Varying an antibody Fv against a 4'-phosphopantetheinyl transferase

The starting design was an antibody Fv that sat across a largely helical surface of its target, a 4'-phosphopantetheinyl transferase superfamily protein from Mycoplasmatota. Every structure and outcome described here came from computation, with nothing measured at the bench.

Target sequence: MIGIDITKIKRFRNLKAKVIEKILHLEEFEEFQKLQKKDKPQFLATRWALKEAIFKCDNKFINFKKVRINKDPSGRYIFENFNLSTSNDCGLVVAVAEK

Starting design, numbered sequentially along each chain: VH: EVQLVESGGGLVQPGGSLRLSCAASGFTFSDFAMNWVRQAPGKGLEWVGEIEPKKDGGTTHYAESVKGRFTISRDDSKNSLYLQMNSLKTEDTAVYYCARGVSATYGVSESEKKEGPWGQGTTVTVSS VL: DIVMTQTPLSLSVTPGQPASISCKSSQSGSEFVRLLKVNWVLQKPGQSPQRLIYETSNRDSGVPDRFSGSGSGTDFTLKISRVEAEDVGVYYCMQDLLNPTFGQGTKLEIK

Predicted starting complex, target first:
Amino acid sequence: MIGIDITKIKRFRNLKAKVIEKILHLEEFEEFQKLQKKDKPQFLATRWALKEAIFKCDNKFINFKKVRINKDPSGRYIFENFNLSTSNDCGLVVAVAEK
Amino acid sequence: EVQLVESGGGLVQPGGSLRLSCAASGFTFSDFAMNWVRQAPGKGLEWVGEIEPKKDGGTTHYAESVKGRFTISRDDSKNSLYLQMNSLKTEDTAVYYCARGVSATYGVSESEKKEGPWGQGTTVTVSS
Amino acid sequence: DIVMTQTPLSLSVTPGQPASISCKSSQSGSEFVRLLKVNWVLQKPGQSPQRLIYETSNRDSGVPDRFSGSGSGTDFTLKISRVEAEDVGVYYCMQDLLNPTFGQGTKLEIK
């Protein structure tokens, strides 16, 4: 089962805190708060695209704030037994999830 | 246990000013966004504006119908929300309610999220 | 702003019969539509509004289990399985994803 999502980074500029809290798990939100302002939109866009891809792969993950995505030491994204990958260019982020 | 009490309503002429207050108790006021909602006589509910927690920047947002005329502020040390209304119009005549925002920041208990406290309202009448 | 549209605007129900109120949002096709949830608010005659349902389907404290909320995307529903006399009033759906907005209200009356 494969899920894919693409989104524009600029859509994540200046989101209200209450919207961000619906997207991010608490531990992701703590990481987000430490970022410089210029880096926040790409972080949000990437997490959104990953969670959309995960949801398209397995619909039980509809509540994005309950999905905690981590990185391993090599910088790869980790969530349960999914294979995750992202790429970004030209103001876009694409994410793929496979299970 | 959660209470919101509005005050400061009254009769005012068009072009006048009025300041409403909302006293909050029974919850950690500083953790919540706060809203003003109004209801004109015989009409439905209309959102007026909000103010975010100071830890999230303290940003205010307003309905287009009041932007530039109304100013929302908060004093977390007094658990109080304020609405400064300037350049009042007859269409601003309404009951004004203070309402705790339903979006919660992290660290807010689930019992606080389940409560939807609205105040009892304060009446503003704008009449020539 | 997100427009919330309720149907019907008025509802007259025999006691003991079910009632259903629909609420649709204008945020169709929005990237964030998956996050959209609605609250249901009741204003009984002569009273302040009170929240019944939050986050689409969760009953507030003290709300009878004959009230249920459901929906996703842009389509949301409040159901009352057996209408009672104390249920009369105006029901509003509202969203607070972006700037909060309310539906027009649905007046529930007893036949």

The light-chain CDR1 loop lay against a hydrophobic patch around target Trp48, flanked by target Arg11 and Glu52. Heavy-chain CDR2 and light-chain CDR3 met target Lys16 and Lys18, while heavy-chain CDR3 reached toward target Leu26 and Phe29. Each round changed the incumbent, the best design so far, and was judged against it.

Round 1 changed light-chain glutamate 31 to leucine and light-chain aspartate 96 to tyrosine. Glu31, in CDR1, had formed a salt bridge with target Arg11 and a hydrogen bond with target Thr7; the backbone of Asp96, in CDR3, had bonded to target Lys18. The variant was predicted to bind far worse. It could not be placed reliably, but removing two acids beside basic residues plausibly weakened the attraction.

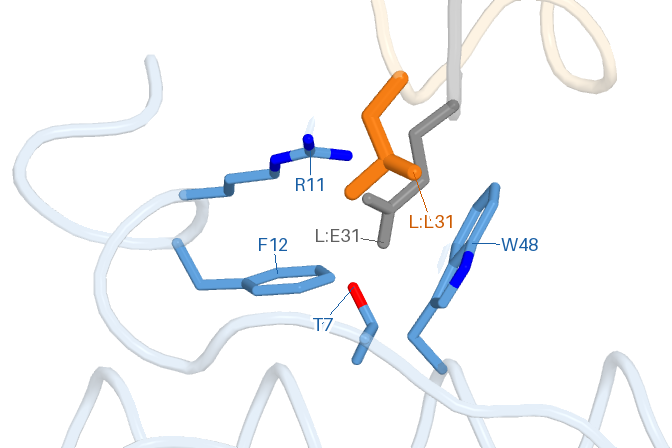
Light-chain glutamate 31 to leucine near target Thr7 and Arg11, with the old side chain gray, the new one orange and target residues blue. The close-ups each come from a single predicted structure, whose polar contacts are dashed; the discussion ignores those that don't recur across predictions.

In round 2, light-chain arginine 34 went to proline and light-chain leucine 98 to phenylalanine. Arg34, in CDR1, had paired with target Glu52 and rested against target Phe55 and Phe64, whereas Leu98, in CDR3, only grazed target Lys16 and Lys18. The pair was predicted to be severely damaging, and no dependable complex emerged. Proline could not supply the salt bridge and may also have distorted the loop.

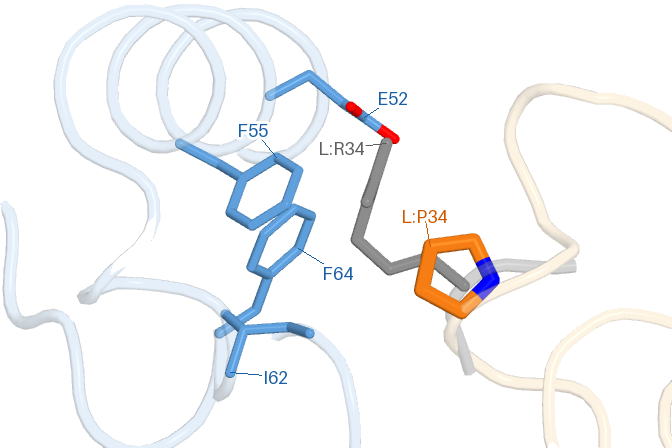
Light-chain arginine 34 to proline, with target Glu52, Phe55 and Phe64.

Round 3 took heavy-chain lysine 113 to histidine and light-chain phenylalanine 32 to proline. Lys113, in CDR3, had stood near the like charge of target Lys65, and Phe32, in CDR1, had nestled among target Phe12, Leu15 and Trp48. Predicted binding was much worse, with the docking uncertain. Losing the aromatic ring probably outweighed any relief of repulsion.

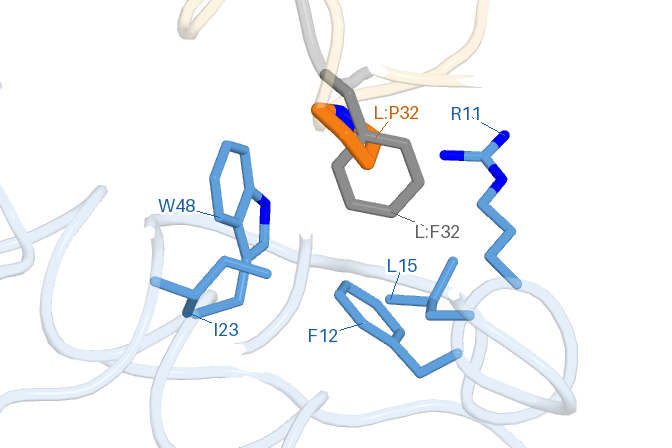
Light-chain phenylalanine 32 to proline, with target Phe12, Leu15 and Trp48.

Round 4 combined light-chain arginine 34 to lysine with light-chain leucine 98 to isoleucine, altering the partner of target Glu52 and a marginal neighbor of target Lys16 and Lys18. These mutations were predicted to be highly damaging and left no trustworthy contacts to inspect. Positive charge alone may not have replaced arginine's reach and flat guanidinium group, though isoleucine could have shared the blame.

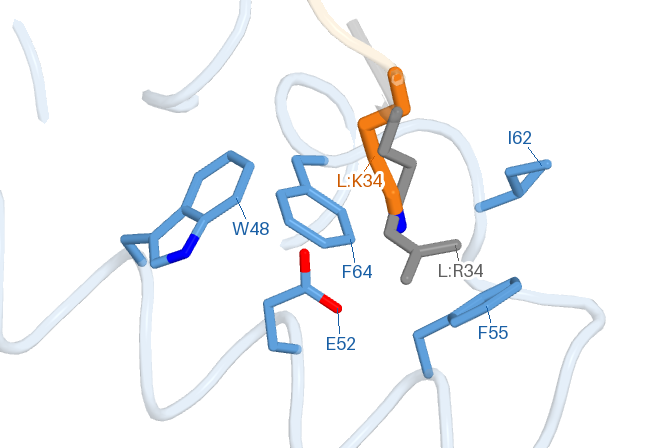
Light-chain arginine 34 to lysine, beside target Glu52 and Phe55.

Round 5 changed heavy-chain glutamate 52 to leucine and light-chain leucine 35 to isoleucine. The CDR2 glutamate had brushed target Lys16, while the CDR1 leucine had fitted against target Lys22, Ile23 and Trp48. The design was predicted to bind far worse, and its placement was unresolved. Isoleucine's earlier branching may have fitted poorly, or the lost acid may have mattered.

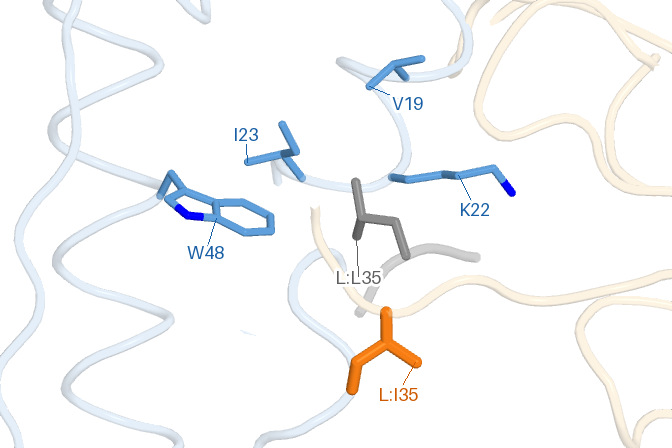
Light-chain leucine 35 to isoleucine, overlaid on the earlier design's pose, with target Lys22, Ile23 and Trp48.

In round 6, heavy-chain threonine 105 went to serine and light-chain leucine 98 to phenylalanine. Both CDR3 residues had made only glancing contacts, Thr105 with target Glu21 and Leu98 with target Lys16 and Lys18. The pair was predicted to be advantageous and was carried forward. Ser105 hydrogen-bonded to target Glu21 and Lys65, and the Phe98 backbone to target Lys18. These gains may have offset a bond lost between heavy-chain Tyr106 and the backbone of target Leu26. Proline now seemed the likelier culprit in round 2.

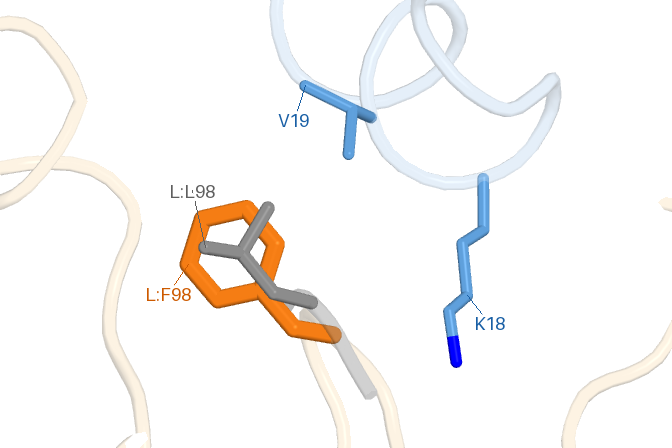
Light-chain leucine 98 to phenylalanine, with target Lys18 and Val19.

Round 7 changed light-chain arginine 34 to tryptophan and light-chain aspartate 96 to glutamine, at the salt bridge to target Glu52 and the backbone bond to target Lys18. The result was predicted to bind far worse, without a credible docking arrangement. A bulky neutral ring was presumably a poor partner for the target's glutamate.

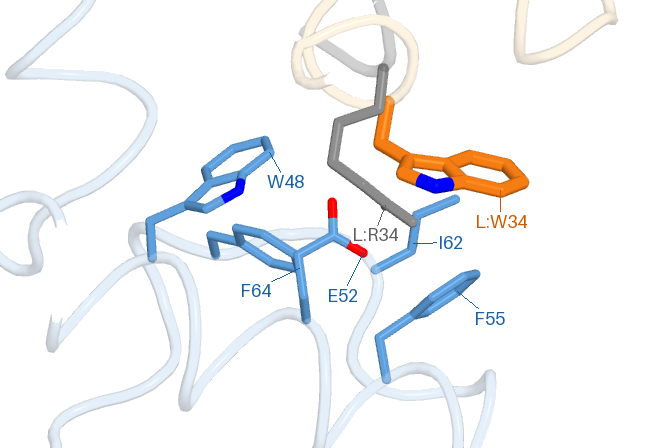
Light-chain arginine 34 to tryptophan, with target Trp48, Glu52 and Phe55.

Round 8 tried heavy-chain tyrosine 106 to tryptophan and light-chain phenylalanine 98 to arginine. Tyr106, in CDR3, had bonded to the target backbone at Glu21 and Leu24 and lain against target Glu21, His25, Leu26, Phe29 and Lys65; the Phe98 backbone had held target Lys18. The combination was predicted to be damaging. Trp106 kept only the packing against target Glu21 and Phe29, and Arg98 lost the backbone bond. The missing hydroxyl and a positive charge near the target's lysines were both plausible causes.

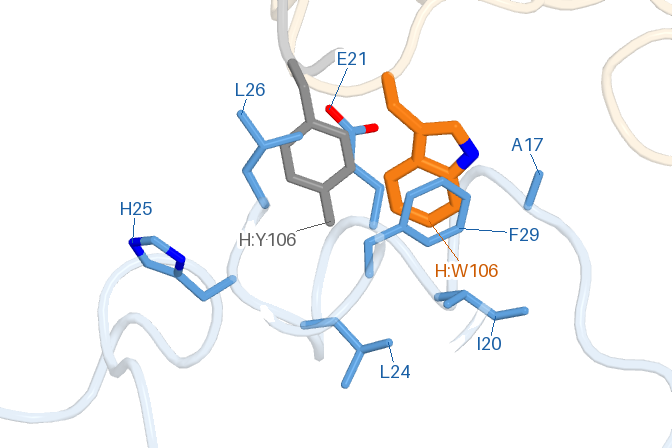
Heavy-chain tyrosine 106 to tryptophan, with target Glu21, Leu24 and Phe29.

Round 9 changed heavy-chain alanine 33 to tyrosine and light-chain phenylalanine 98 to glutamate. Ala33, in CDR1, had made no consistent contact, and Phe98 had bonded through its backbone to target Lys18. Predicted to bind better, this variant became the incumbent. Tyr33 lay along target Lys18 and hydrogen-bonded to its backbone, Glu98 kept the existing bond, and light-chain Asp96 traded its backbone bond for a salt bridge to the same lysine. Added packing and complementary charge may both have helped, although heavy-chain Glu50 lost its bridge to target Lys16.

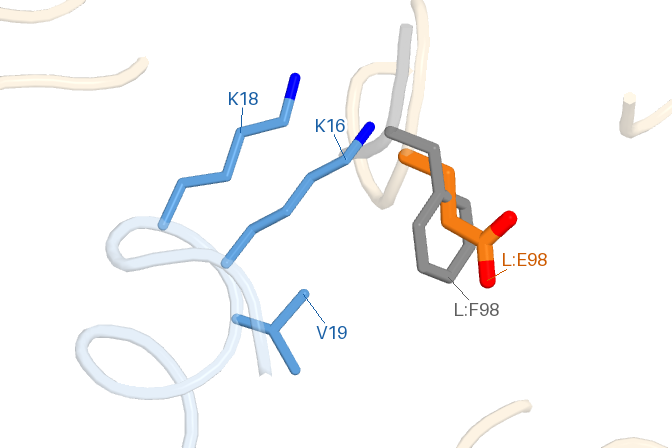
Light-chain phenylalanine 98 to glutamate, with target Lys16, Lys18 and Val19.

In round 10, heavy-chain tyrosine 33 went to serine and light-chain arginine 34 to serine, shortening the side chains that met target Lys18 and Glu52, respectively. Binding was predicted to be worse. Ser33 made no lasting contact, and Ser34 offered target Glu52 only a hydrogen bond. Both were probably too small to preserve the packing.

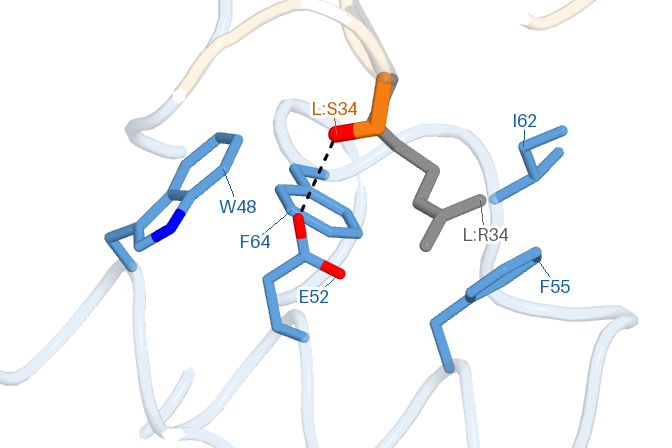
Light-chain arginine 34 to serine, with target Glu52, Phe55 and Phe64.

Round 11 paired heavy-chain lysine 113 to proline with light-chain proline 100 to serine. Lys113 had remained near target Lys65, and Pro100 had skimmed target Lys18. The mutations were predicted to be damaging. Neither new residue engaged the target, and heavy-chain Tyr106 lost its packing against target Glu21 and its bond to the backbone of target Leu24. Adding one proline and removing another may have reshaped the CDR3 loops.

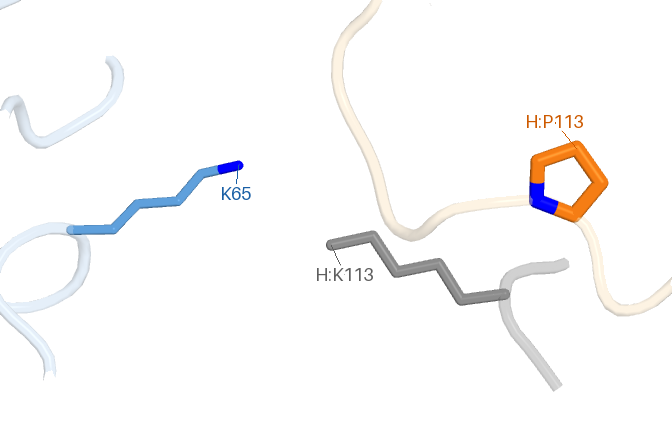
Heavy-chain lysine 113 to proline, with target Lys65.

Round 12 changed heavy-chain tyrosine 33 to glutamate and light-chain glutamate 31 to serine. Tyr33 had covered target Lys18, while Glu31 had contacted target Thr7, Arg11 and Trp48. This design was predicted to bind worse. Glu33 gained a salt bridge to target Lys18, but Ser31 merely leaned on target Arg11. The new charge pair apparently did not repay the loss of the ring and the old salt bridge.

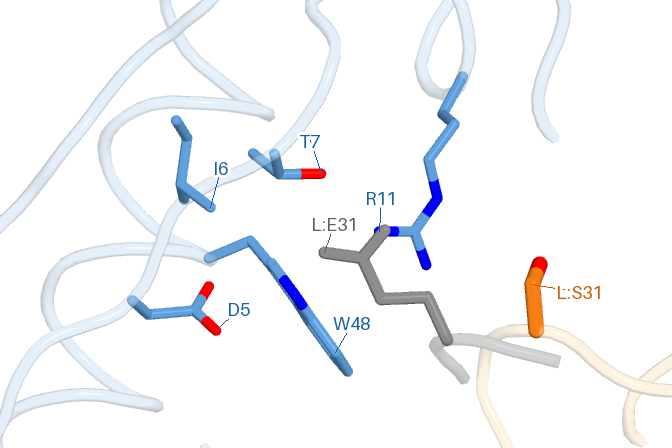
Light-chain glutamate 31 to serine, with target Thr7, Arg11 and Trp48.

Round 13 took heavy-chain tyrosine 106 to histidine and light-chain leucine 35 to aspartate. Tyr106 had bonded to the target backbone and rested on target Glu21, Leu26 and Phe29; Leu35 had met target Lys22, Ile23 and Trp48. The pair was predicted to be damaging. The antibody shifted, and neither replacement held a stable contact. Histidine probably lacked the reach, and aspartate likely suited the hydrophobic patch poorly.

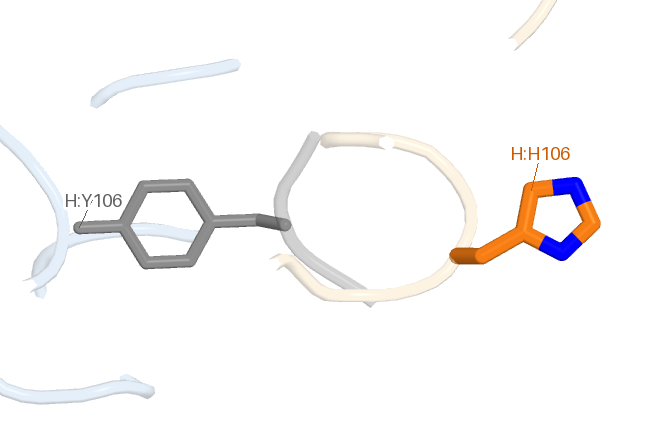
Heavy-chain tyrosine 106 to histidine, with the old binder overlaid on the new pose and no target residue near enough to draw.

Round 14 changed heavy-chain serine 105 to threonine and, in CDR2, light-chain aspartate 60 to serine. Neither residue had touched the target consistently in the incumbent. The variant was predicted to bind better, and both mutations were kept. The replacements made no steady contact either, so local contacts did not explain the gain. Elsewhere, heavy-chain Tyr33 and Asp56 picked up target Ala17, and heavy-chain Glu50 regained its bridge to target Lys16.

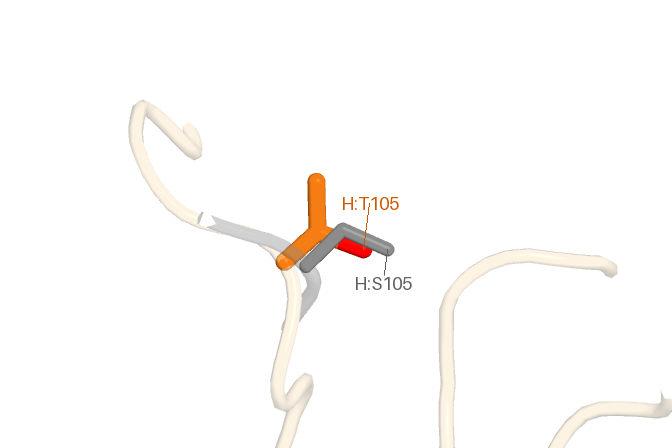
Heavy-chain serine 105 to threonine, with no target residue near enough to draw.

In round 15, heavy-chain tyrosine 33 went to aspartate and heavy-chain glutamate 50 to tryptophan. Tyr33 had bonded to the backbone of target Ala17 and Lys18, and Glu50, in CDR2, had bridged target Lys16 and Lys18. The change was predicted to be severely damaging. Asp33 scarcely reached target Lys18, while Trp50 lay against both lysines. Such packing was probably a poor exchange for salt bridges and hydrogen bonds.

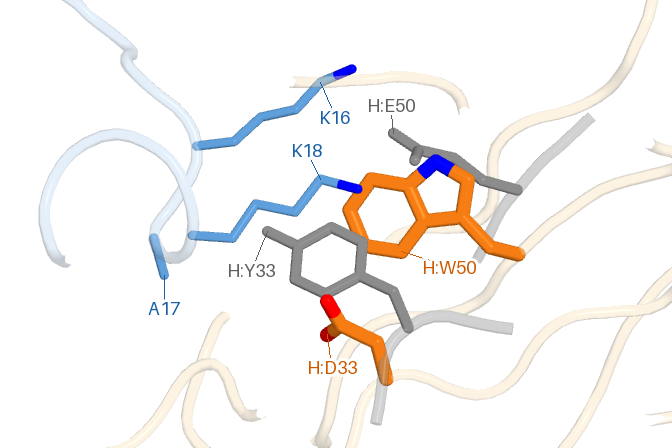
Heavy-chain glutamate 50 to tryptophan and tyrosine 33 to aspartate, with target Lys16, Ala17 and Lys18.

Round 16 changed light-chain phenylalanine 32 to isoleucine and light-chain arginine 34 to histidine. Phe32 had touched target Phe12, Leu15 and Trp48, and Arg34 target Glu52, Phe55 and Phe64. Worse binding was predicted. Ile32 retained only target Trp48; His34 hydrogen-bonded to target Glu52 and kept target Phe55, but lost the salt bridge and target Phe64. The shorter side chains seemed to fill these sites incompletely.

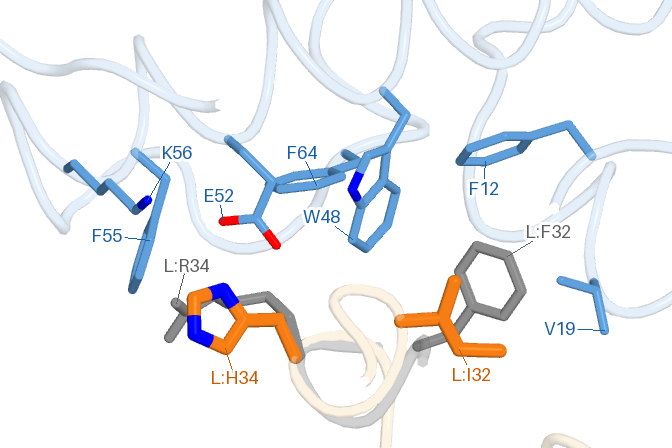
Light-chain arginine 34 to histidine and phenylalanine 32 to isoleucine, with target Phe12, Trp48, Glu52 and Phe55.

Round 17 combined heavy-chain serine 103 to tyrosine with light-chain aspartate 96 to asparagine. Ser103, in CDR3, had grazed target Glu21, and the Asp96 backbone had bonded to target Lys18. The variant was predicted to bind far worse. Asn96 kept that bond and added another, while Tyr103 stayed peripheral and heavy-chain contacts with target Ala17 and Leu24 were lost. Either the missing charge or a loop disturbed by the larger ring could have been responsible.

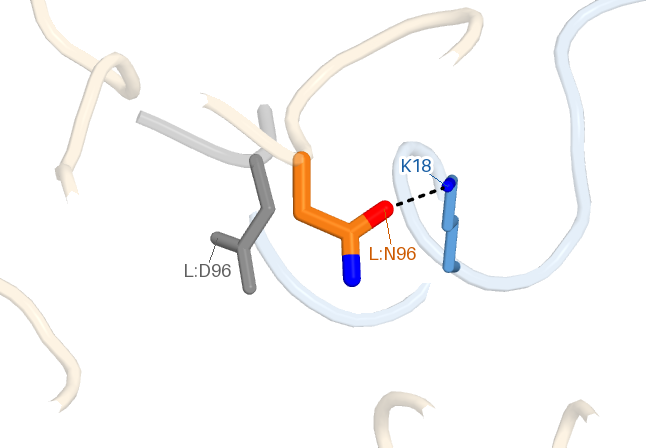
Light-chain aspartate 96 to asparagine, with target Lys18.

Round 18 changed heavy-chain glutamate 50 to serine and light-chain arginine 34 to tyrosine. The former had paired with target Lys16 and Lys18, the latter with target Glu52. Together they were predicted to be highly damaging. Ser50 fell out of contact, and Tyr34 hardly met target Glu52. Heavy-chain Glu52 took up a bridge to target Lys16, apparently too little compensation.

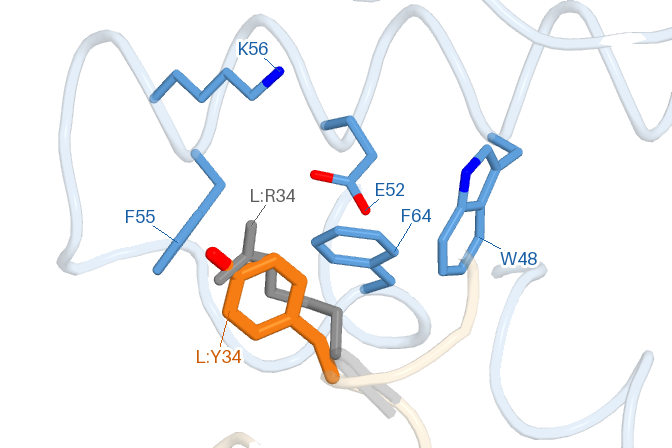
Light-chain arginine 34 to tyrosine, with target Glu52, Phe55 and Phe64.

The best design overall was that of round 14, predicted to bind far better than the start and modelled with a confident interface. It carried heavy-chain alanine 33 to tyrosine, light-chain aspartate 60 to serine and light-chain leucine 98 to glutamate, with heavy-chain position 105 back at threonine.

Final design: VH: EVQLVESGGGLVQPGGSLRLSCAASGFTFSDFYMNWVRQAPGKGLEWVGEIEPKKDGGTTHYAESVKGRFTISRDDSKNSLYLQMNSLKTEDTAVYYCARGVSATYGVSESEKKEGPWGQGTTVTVSS VL: DIVMTQTPLSLSVTPGQPASISCKSSQSGSEFVRLLKVNWVLQKPGQSPQRLIYETSNRSSGVPDRFSGSGSGTDFTLKISRVEAEDVGVYYCMQDLENPTFGQGTKLEIK

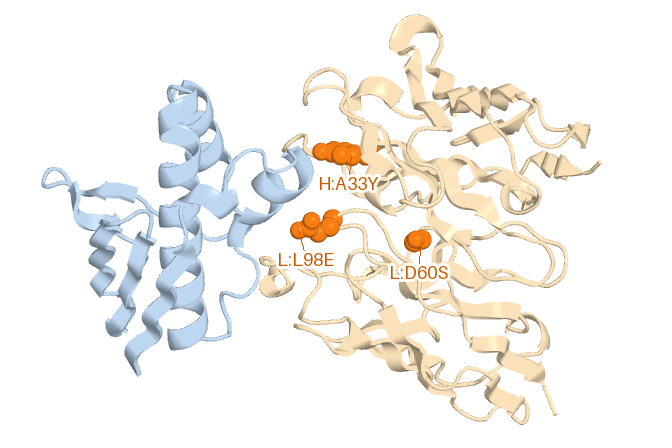
The final complex, with the target pale blue, the binder pale orange and side chains that differ from the start as orange spheres.

Because mutations came in pairs, the preferences at single positions remained inferences. Around target Lys16 and Lys18, the predictions favored acids at heavy-chain 50 and light-chain 96 and 98, with tyrosine at heavy-chain 33 for packing and bonds to the target backbone. On the patch around target Trp48, they favored hydrophobic light-chain Phe32 and Leu35, flanked by light-chain Glu31 for target Arg11 and light-chain Arg34 for target Glu52. Heavy-chain Tyr106 supplied both a ring and a hydroxyl to the loop at target Leu24 to Leu26. The predictions argued against shrinking these anchors, neutralizing their charges, putting new prolines in the binding loops, or assuming that a chemically similar side chain would fit as well.